A binder for this site on a HEPN domain-containing protein from Alphaproteobacteria has to fit a mostly helical surface crowded with charge. Acidic and basic side chains lie close together among a few nonpolar ones, and a charge covered without a partner loses its hydration for little in return. All structures and binding changes here are a computational model's predictions, and none is an experimental observation.

The target sequence is: MPSVARFKSNDLFKGGENFHLNACVGNNGGPYDEMDYGAGFFRAGQIIVDGAKSRQGPVDILVYPATFSFRHGIELYFKFLFKALIKYNNSGREYKKSHSIDRYWVEIKEEICALSAEEFDVSELDDVDAIIRDFVEIDPTGQVFRYPEDLRGNAHLTELALINVEVLGDAMLQLHQRLEHWCYWILELTQRRAEADEAVSG

The starting binder, a nanobody, is: EVQLVESGGGLVQAGGSLRLSCAASGSISKILTMGWYRQAPGKQRVVVASIDNDGDTDYSNSVKGRFTISRDNAKNTVYLQMNSLKPEDTAVYYCWLVDTNFKLYWGQGTQVTVSS

Structure prediction before any mutation:
């Protein structure tokens, strides 16, 4: 096993004596991609919702980091999925890191529509359409659950009174499972294509 | 409810130009993105170009520099100016759009044939 001694550390970011809590990061066991990070943010959101449901903190405070975590998880999964799709389709498109989640969702749908019905059932997109529409309506900029006001000093969420974190958490659980399945399915399709190409040349 | 009407396809010699257009009509929610796909015989459909409601464009590398997408928001119409056409551009070209509910609409397709 390679030694971790060749990696940087400092007083805050270092290994500790409780080895069960030493997380491997960066190139140690990596690379860790957007799906790895996205799974972490979805799980963080669920942990926060579970904490609110078991009264481990006030729901009025916990809703902001929970929703932020879920939204960031969606963005990371979308980035992974779009890159996997353009690779599988060999579409020759540029992946742009600065797109909003609604633009990524459009780009993902564009690439899925290049797939055959045997490769992907497009009816599976409808539930995600609804979720992304609802997110974009409330948080078009990705700032609404991070800051109480925008850069001009205007308050966020002035027309929304309630978010039920159980409703949100249930929807996000289903979305996470679907995005993860899609990501692994596109990777599987890519592997099958590679194996078919080798069989023809071999 | 939403209808896409394509025009401008046809036969052209290599090096020539065509301009495709596609008008959207019906009960249209606000449009996010319009664009063009193409499908050559025996090939997978691929995205050619797209343009969002802010005018931000995206092109496949195979057409970048030769094709120009534009839209007229007042007419809900998208255009594809195709210059320096090559035989490998031969395909059925499909117009599409996505609205603010993320519903995708397709046109019937128009044939573009580039002779060598």
């Amino acid at each position: 096993m390679p030694s971790v001694a060749r990696f940087k550390s400092n007083d805050l970011f270092k290994g500790g004596e409780n080895f069960h809590l030493n997380a491997c990061v960066g190139n140690n066991g990596g690379p860790y991609d957007e799906m790895d990070y996205g799974a972490g943010f979805f799980r963080a959101g669920q942990i926060i919702v579970d904490g609110a449901k078991s009264r481990q903190g006030p729901v009025d405070i916990l809703v902001y980091p929970a929703t932020f975590s879920f939204r960031h998880g969606i963005e990371l999964y979308f980035k992974f999925l779009f890159k996997a799709l353009i690779k599988y389709n060999n579409s020759g498109r540029e992946y742009k890191k600065s797109h909003s989640i609604d633009r990524y969702w459009v780009e993902i749908k564009e690439e899925i529509c290049a797939l055959s019905a045997e490769e992907f059932d497009v009816s599976e997109l409808d539930d995600v359409d609804a979720i992304i529409r609802d997110f974009v309506e409330i948080d078009p900029t990705g700032q609404v659950f991070r800051y109480p006001e925008d850069l001009r000093g205007n308050a966020h969420l002035t027309e929304l009174a309630l978010i039920n974190v159980e409703v949100l958490g249930d929807a996000m659980l289903q979305l996470h499972q679907r995005l993860e399945h899609w990501c692994y399915w596109i990777l599987e399709l890519t592997q099958r294509r590679a194996e078919a190409d080798e069989a023809v040349s071999g | 409810e939403v209808q896409l009407v394509e025009s401008g396809g046809g036969l052209v010699q290599a090096g020539g130009s065509l301009r495709l257009s596609c008008a959207a009509s019906g009960s249209i929610s606000k449009i996010l993105t319009m664009g063009w796909y193409r499908q050559a015989p025996g090939k997978q459909r691929v995205v050619v170009a797209s343009i969002d409601n802010d005018g931000d464009t995206d092109y496949s590398n195979s057409v970048k520099g030769r094709f120009t997408i534009s839209r007229d928001n007042a007419k809900n119409t998208v255009y594809l100016q195709m210059n320096s056409l090559k035989p490998e551009d031969t395909a059925v070209y499909y117009c599409w759009l996505v609205d603010t509910n993320f519903k995708l609409y397709w046109g019937q397709g128009t044939q573009v044939t580039v002779s060598s």

Numbering runs sequentially along each chain, without an antibody scheme. Every mutation is in the binder, and each candidate is built on and compared with the running best, initially the starting design.

The first candidate combines D to V at position 52, D to I at 56, T to D at 57 and F to Y at 102. The first three, in CDR2, only graze target R103, K96 and H99. F102, in CDR3, nestles among target D102, W105, V106, D129, I132 and R133, and its backbone hydrogen-bonds to target K109. The set is predicted to be strongly deleterious. No reliable binding arrangement emerges. An added hydroxyl may crowd position 102, or CDR2 may need its aspartates.

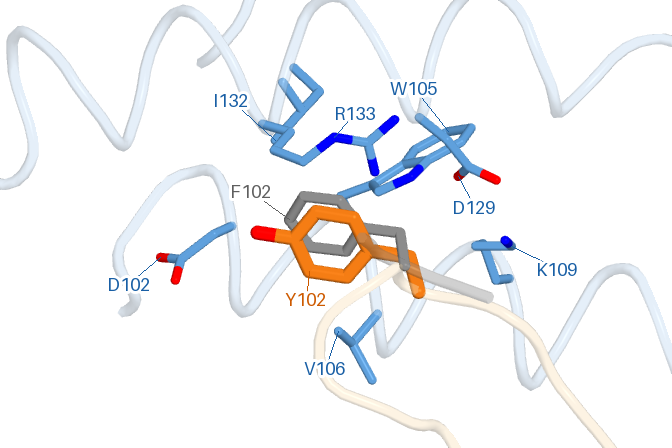
F to Y at position 102 amid target D102, W105, V106, K109, D129, I132 and R133, with the old side chain gray, the new one orange and target residues blue. The close-ups each come from a single predicted structure, whose polar contacts are dashed; some don't hold up in repeat predictions, and the text doesn't count them.

Next come D to E at position 56, at the fringe of target K96 and H99, and F to I at 102, in the hollow around target W105 and I132. The predicted effect is severely deleterious, again without a trustworthy placement. Isoleucine may fill the hollow poorly, though the longer acid could also be responsible.

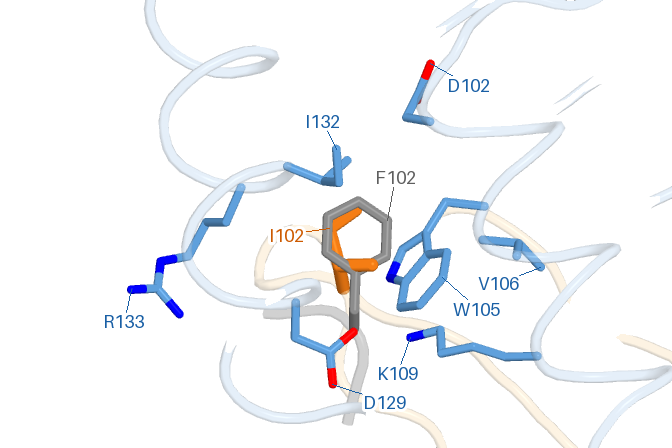
F to I at position 102, with target D102, W105, V106, K109, D129, I132 and R133.

D to H at position 52, which brushes target R103, is paired with V to L at 98, a CDR3 residue resting on target V106. The pair is predicted to be neutral and is not kept. H52 lies against target R103, and L98 reaches target K109 as well as V106. Extra contact evidently need not bring a gain.

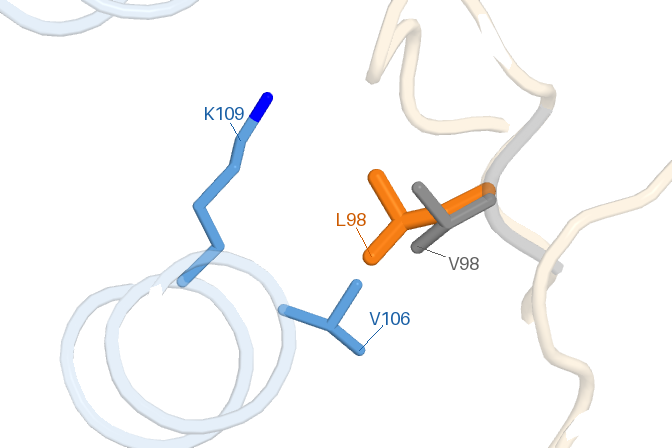
V to L at position 98, beside target V106 and K109.

Another candidate carries N to D at position 53, T to V at 100, N to L at 101 and L to F at 104. N53 has no lasting target partner, while the other three, in CDR3, skim target R133, D129 and C113. Together they are predicted to be deleterious. The L101 backbone hydrogen-bonds to target R133, and F104 covers target K109, E110 and C113, while binder W106 loses C113. These contacts single out no cause.

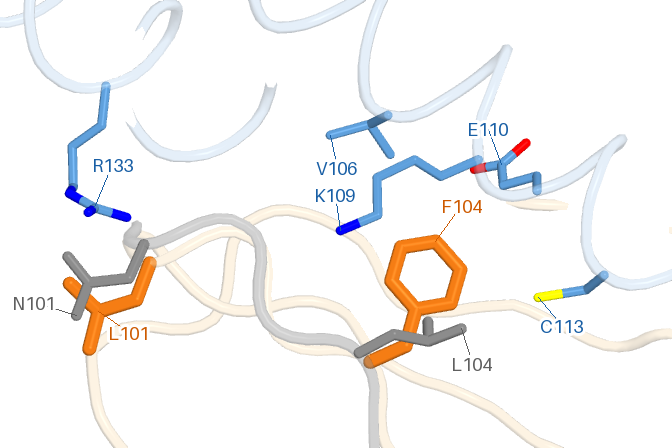
L to F at position 104 and N to L at 101, with target V106, K109, E110, C113 and R133.

D to S at position 58 alters a CDR2 residue that forms a salt bridge with target R93 but also sits near target E107. This mutation is predicted to be beneficial, and the candidate becomes the running best. S58 hydrogen-bonds to target R93. The likely gain comes from keeping a polar link to the arginine while removing repulsion from the glutamate.

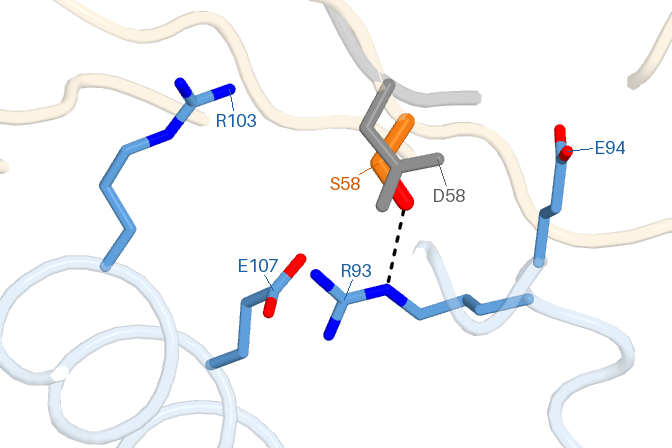
D to S at position 58, among target R93, E94, R103 and E107.

S to F at position 58 replaces that hydrogen-bonding partner of target R93 with a ring. The prediction is deleterious. F58 leans on target S91, G92 and R93, while binder V47 loses target R93 and binder D56 and T57 lose target K96. The bulk probably displaces its neighbors, besides forfeiting the hydrogen bond.

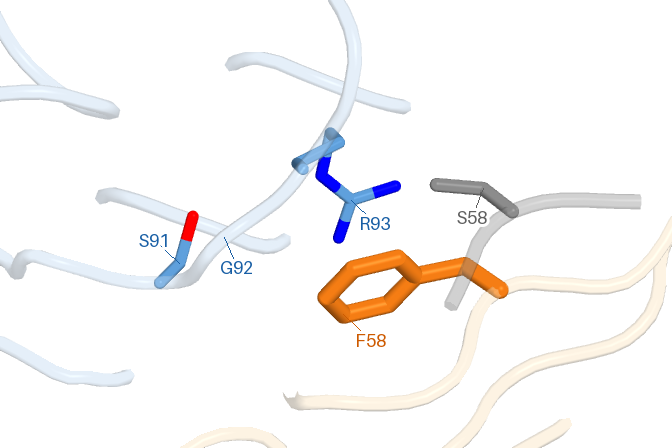
S to F at position 58, next to target S91, G92 and R93.

In CDR1, L to F at position 32 enlarges a residue that only just reaches target V106. It is predicted to be neutral, so the running best stands. The ring spreads over target D102, R103 and V106, perhaps gaining about as much in packing as it costs to shield charged groups from water.

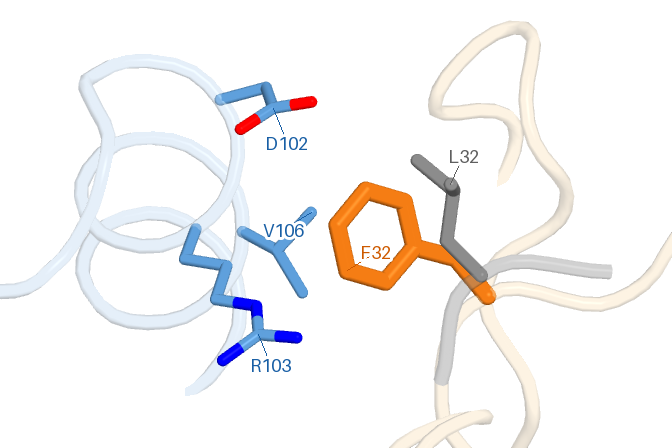
L to F at position 32, with target D102, R103 and V106.

D to N at position 56 comes with V to K at 98. In the running best, D56 forms salt bridges with target K96 and R103 and a hydrogen bond with target H99, and V98 rests on target V106. A strongly deleterious effect is predicted. The model finds no dependable complex. Losing the salt bridges and pressing a charge against valine are both plausible causes.

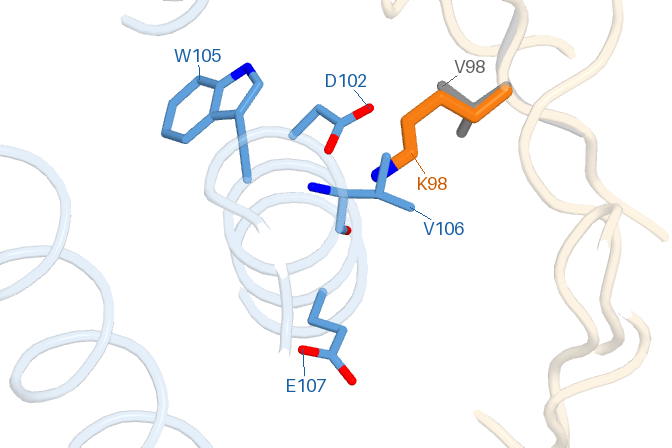
V to K at position 98, laid onto the earlier design's pose, with target D102, W105, V106 and E107.

The next candidate joins L to F at position 32, T to S at 33, K to N at 103 and L to M at 104. L32 grazes target V106, T33 lies against it, K103 has no regular partner, and L104 contacts target K109. The combination is predicted to be beneficial, and all four mutations enter the running best. F32 covers target D102, R103 and V106, S33 hydrogen-bonds to target E110, and M104 meets target E110 and C113. N103 stays clear of the target. Since F32 alone is neutral, the gain probably needs at least one of the others.

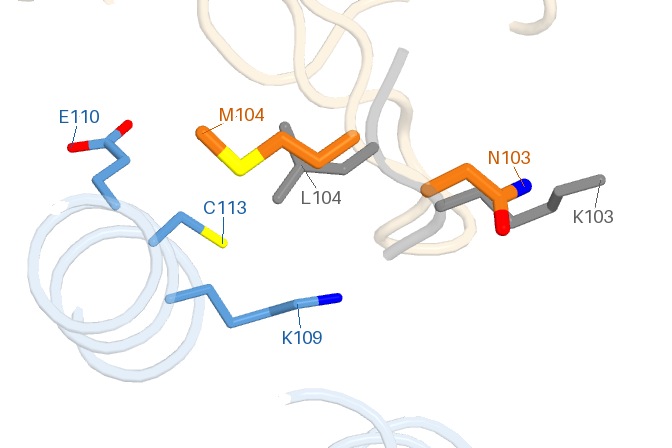
L to M at position 104 and K to N at 103, with target K109, E110 and C113.

F to Y at position 32 and S to A at 33 change the ring over target D102, R103 and V106 and the hydroxyl bonded to target E110. This pair is predicted to be deleterious. Y32 adds hydrogen bonds to target D102 and the R103 backbone, but A33 cannot bond to E110. That loss may outweigh the additions, although neither mutation is tried alone.

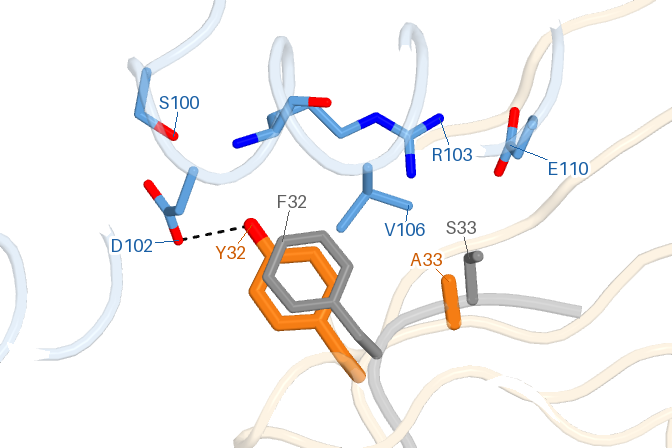
F to Y at position 32 and S to A at 33, with target S100, D102, R103, V106 and E110.

V to I at position 98, on target V106, accompanies M to F at 104, on target E110 and C113. The predicted effect is beneficial, making this the running best. I98 stays on target V106, F104 settles on target C113, and binder R45 gains contact with target A114. Bulkier nonpolar side chains may fit these patches more closely.

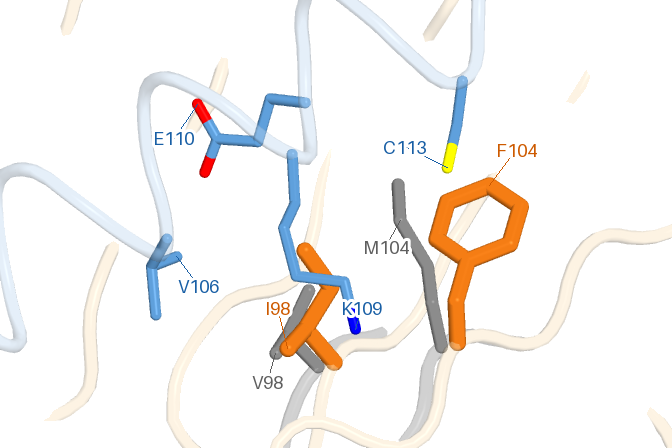
M to F at position 104 and V to I at 98, with target V106, K109, E110 and C113.

F to L at position 104 removes the ring lying on target C113. On its own it is predicted to be deleterious. Leucine still touches that cysteine, but binder R45, V47 and S50 lose target A114, E111 and R93, respectively. In this background the ring seems to help seat the wider interface.

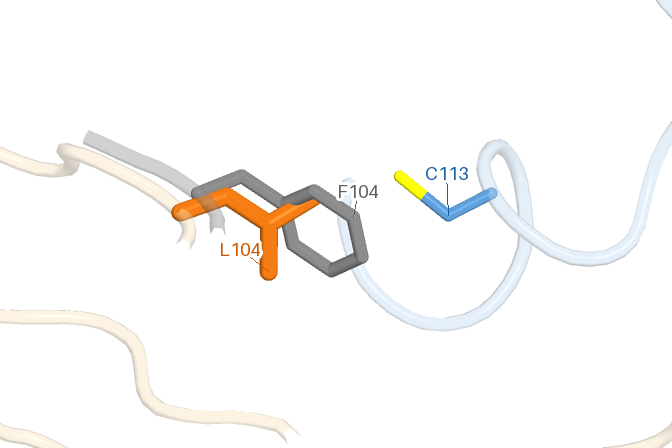
F to L at position 104, beside target C113.

F to W at position 32, over target D102, R103 and V106, is combined with I to T at 98, also on V106. The result is predicted to be highly deleterious. W32 no longer contacts target D102, and T98 remains on target V106. An oversized ring, a polar group against valine, or both may explain it.

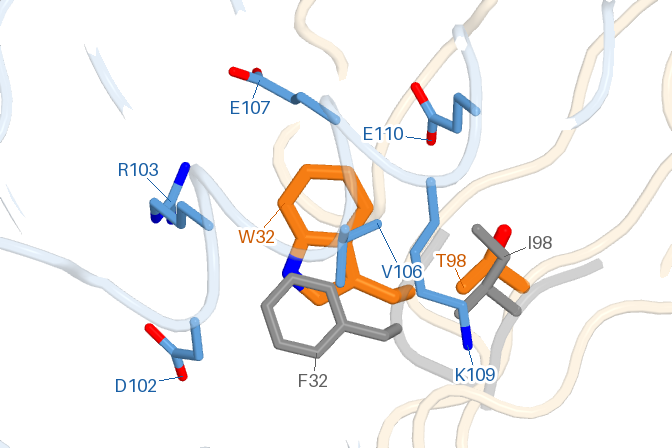
F to W at position 32 and I to T at 98, with target D102, R103, V106, E107, K109 and E110.

In CDR2, S to N at position 58 changes a hydrogen-bond partner of target R93, and Y to H at 59 changes a residue skirting target G92, R93 and E94. These are predicted to be strongly deleterious. N58 touches target R93 without a hydrogen bond, binder S50 also loses its bond to that arginine, and H59 only brushes target G92. The broken polar network is a likely contributor.

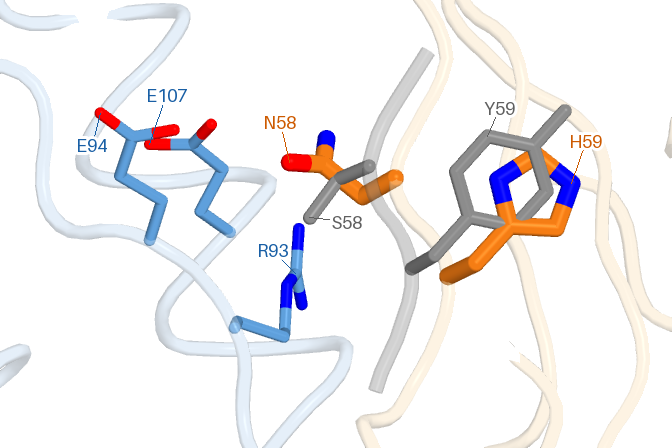
S to N at position 58 and Y to H at 59, near target R93, E94 and E107.

A further candidate has Y to E at position 59, I to M at 98, N to S at 101 and F to Y at 104. Y59 skirts the target loop at R93, I98 rests on target V106, the N101 backbone bonds to target R133, and F104 lies on target C113. The prediction is sharply deleterious. M98 extends to target K109 and Y104 keeps C113, but S101 loses the R133 bond and binder N61 loses a backbone bond to target S91. The contacts do not settle which mutation is at fault.

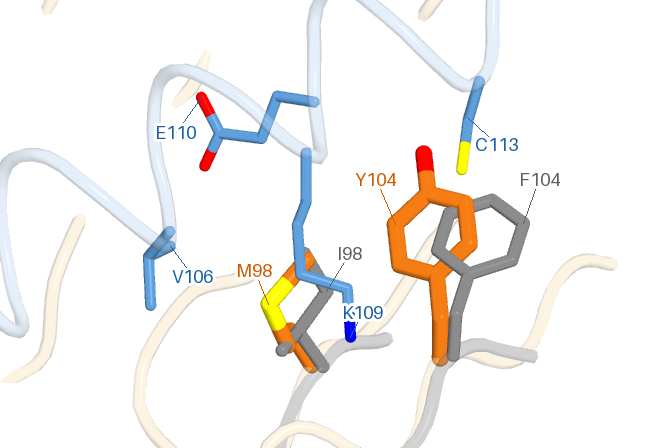
I to M at position 98 and F to Y at 104, with target V106, K109, E110 and C113.

The overall best is the candidate that introduces I98 together with F104. It also carries F32, S33, S58 and N103, and is predicted to bind far better than the start, with a confidently modelled interface.

Its sequence is: EVQLVESGGGLVQAGGSLRLSCAASGSISKIFSMGWYRQAPGKQRVVVASIDNDGDTSYSNSVKGRFTISRDNAKNTVYLQMNSLKPEDTAVYYCWLIDTNFNFYWGQGTQVTVSS

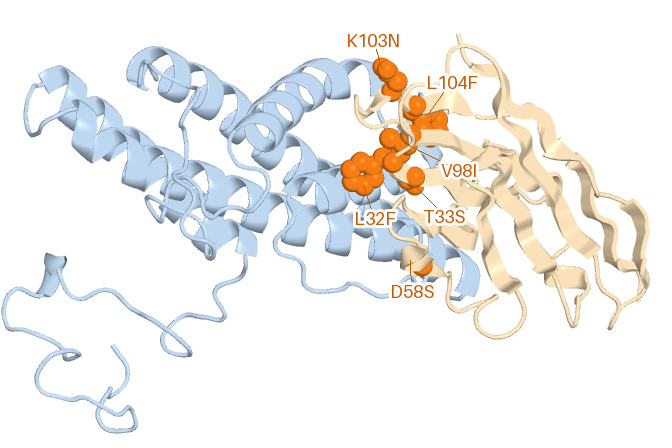
The final complex, with the target pale blue, the binder pale orange and side chains that differ from the start as orange spheres.

The predictions favor nonpolar side chains on the target's helical face: F102 in the hollow by target W105 and I132, a mid-sized aliphatic residue such as I98 on target V106, and F104 on target C113. F32 is accommodated beside them but gives no gain alone. At the charged spots they favor small neutral hydrogen-bonders, S58 for target R93 and probably S33 for target E110. Binder framework residues Y37, Q44, R45, V47 and N61 complete the modelled interface and are never varied.

The clearest things to avoid are an acid or a bulky ring at position 58 and leucine in place of F104. Replacing F102, D56 or Y59, or putting a polar or charged residue at 98, accompanies large predicted losses, though always alongside other mutations. Added contacts are a poor guide on this target, and the predictions favor close fit with the hydrogen bonds to target R93 intact.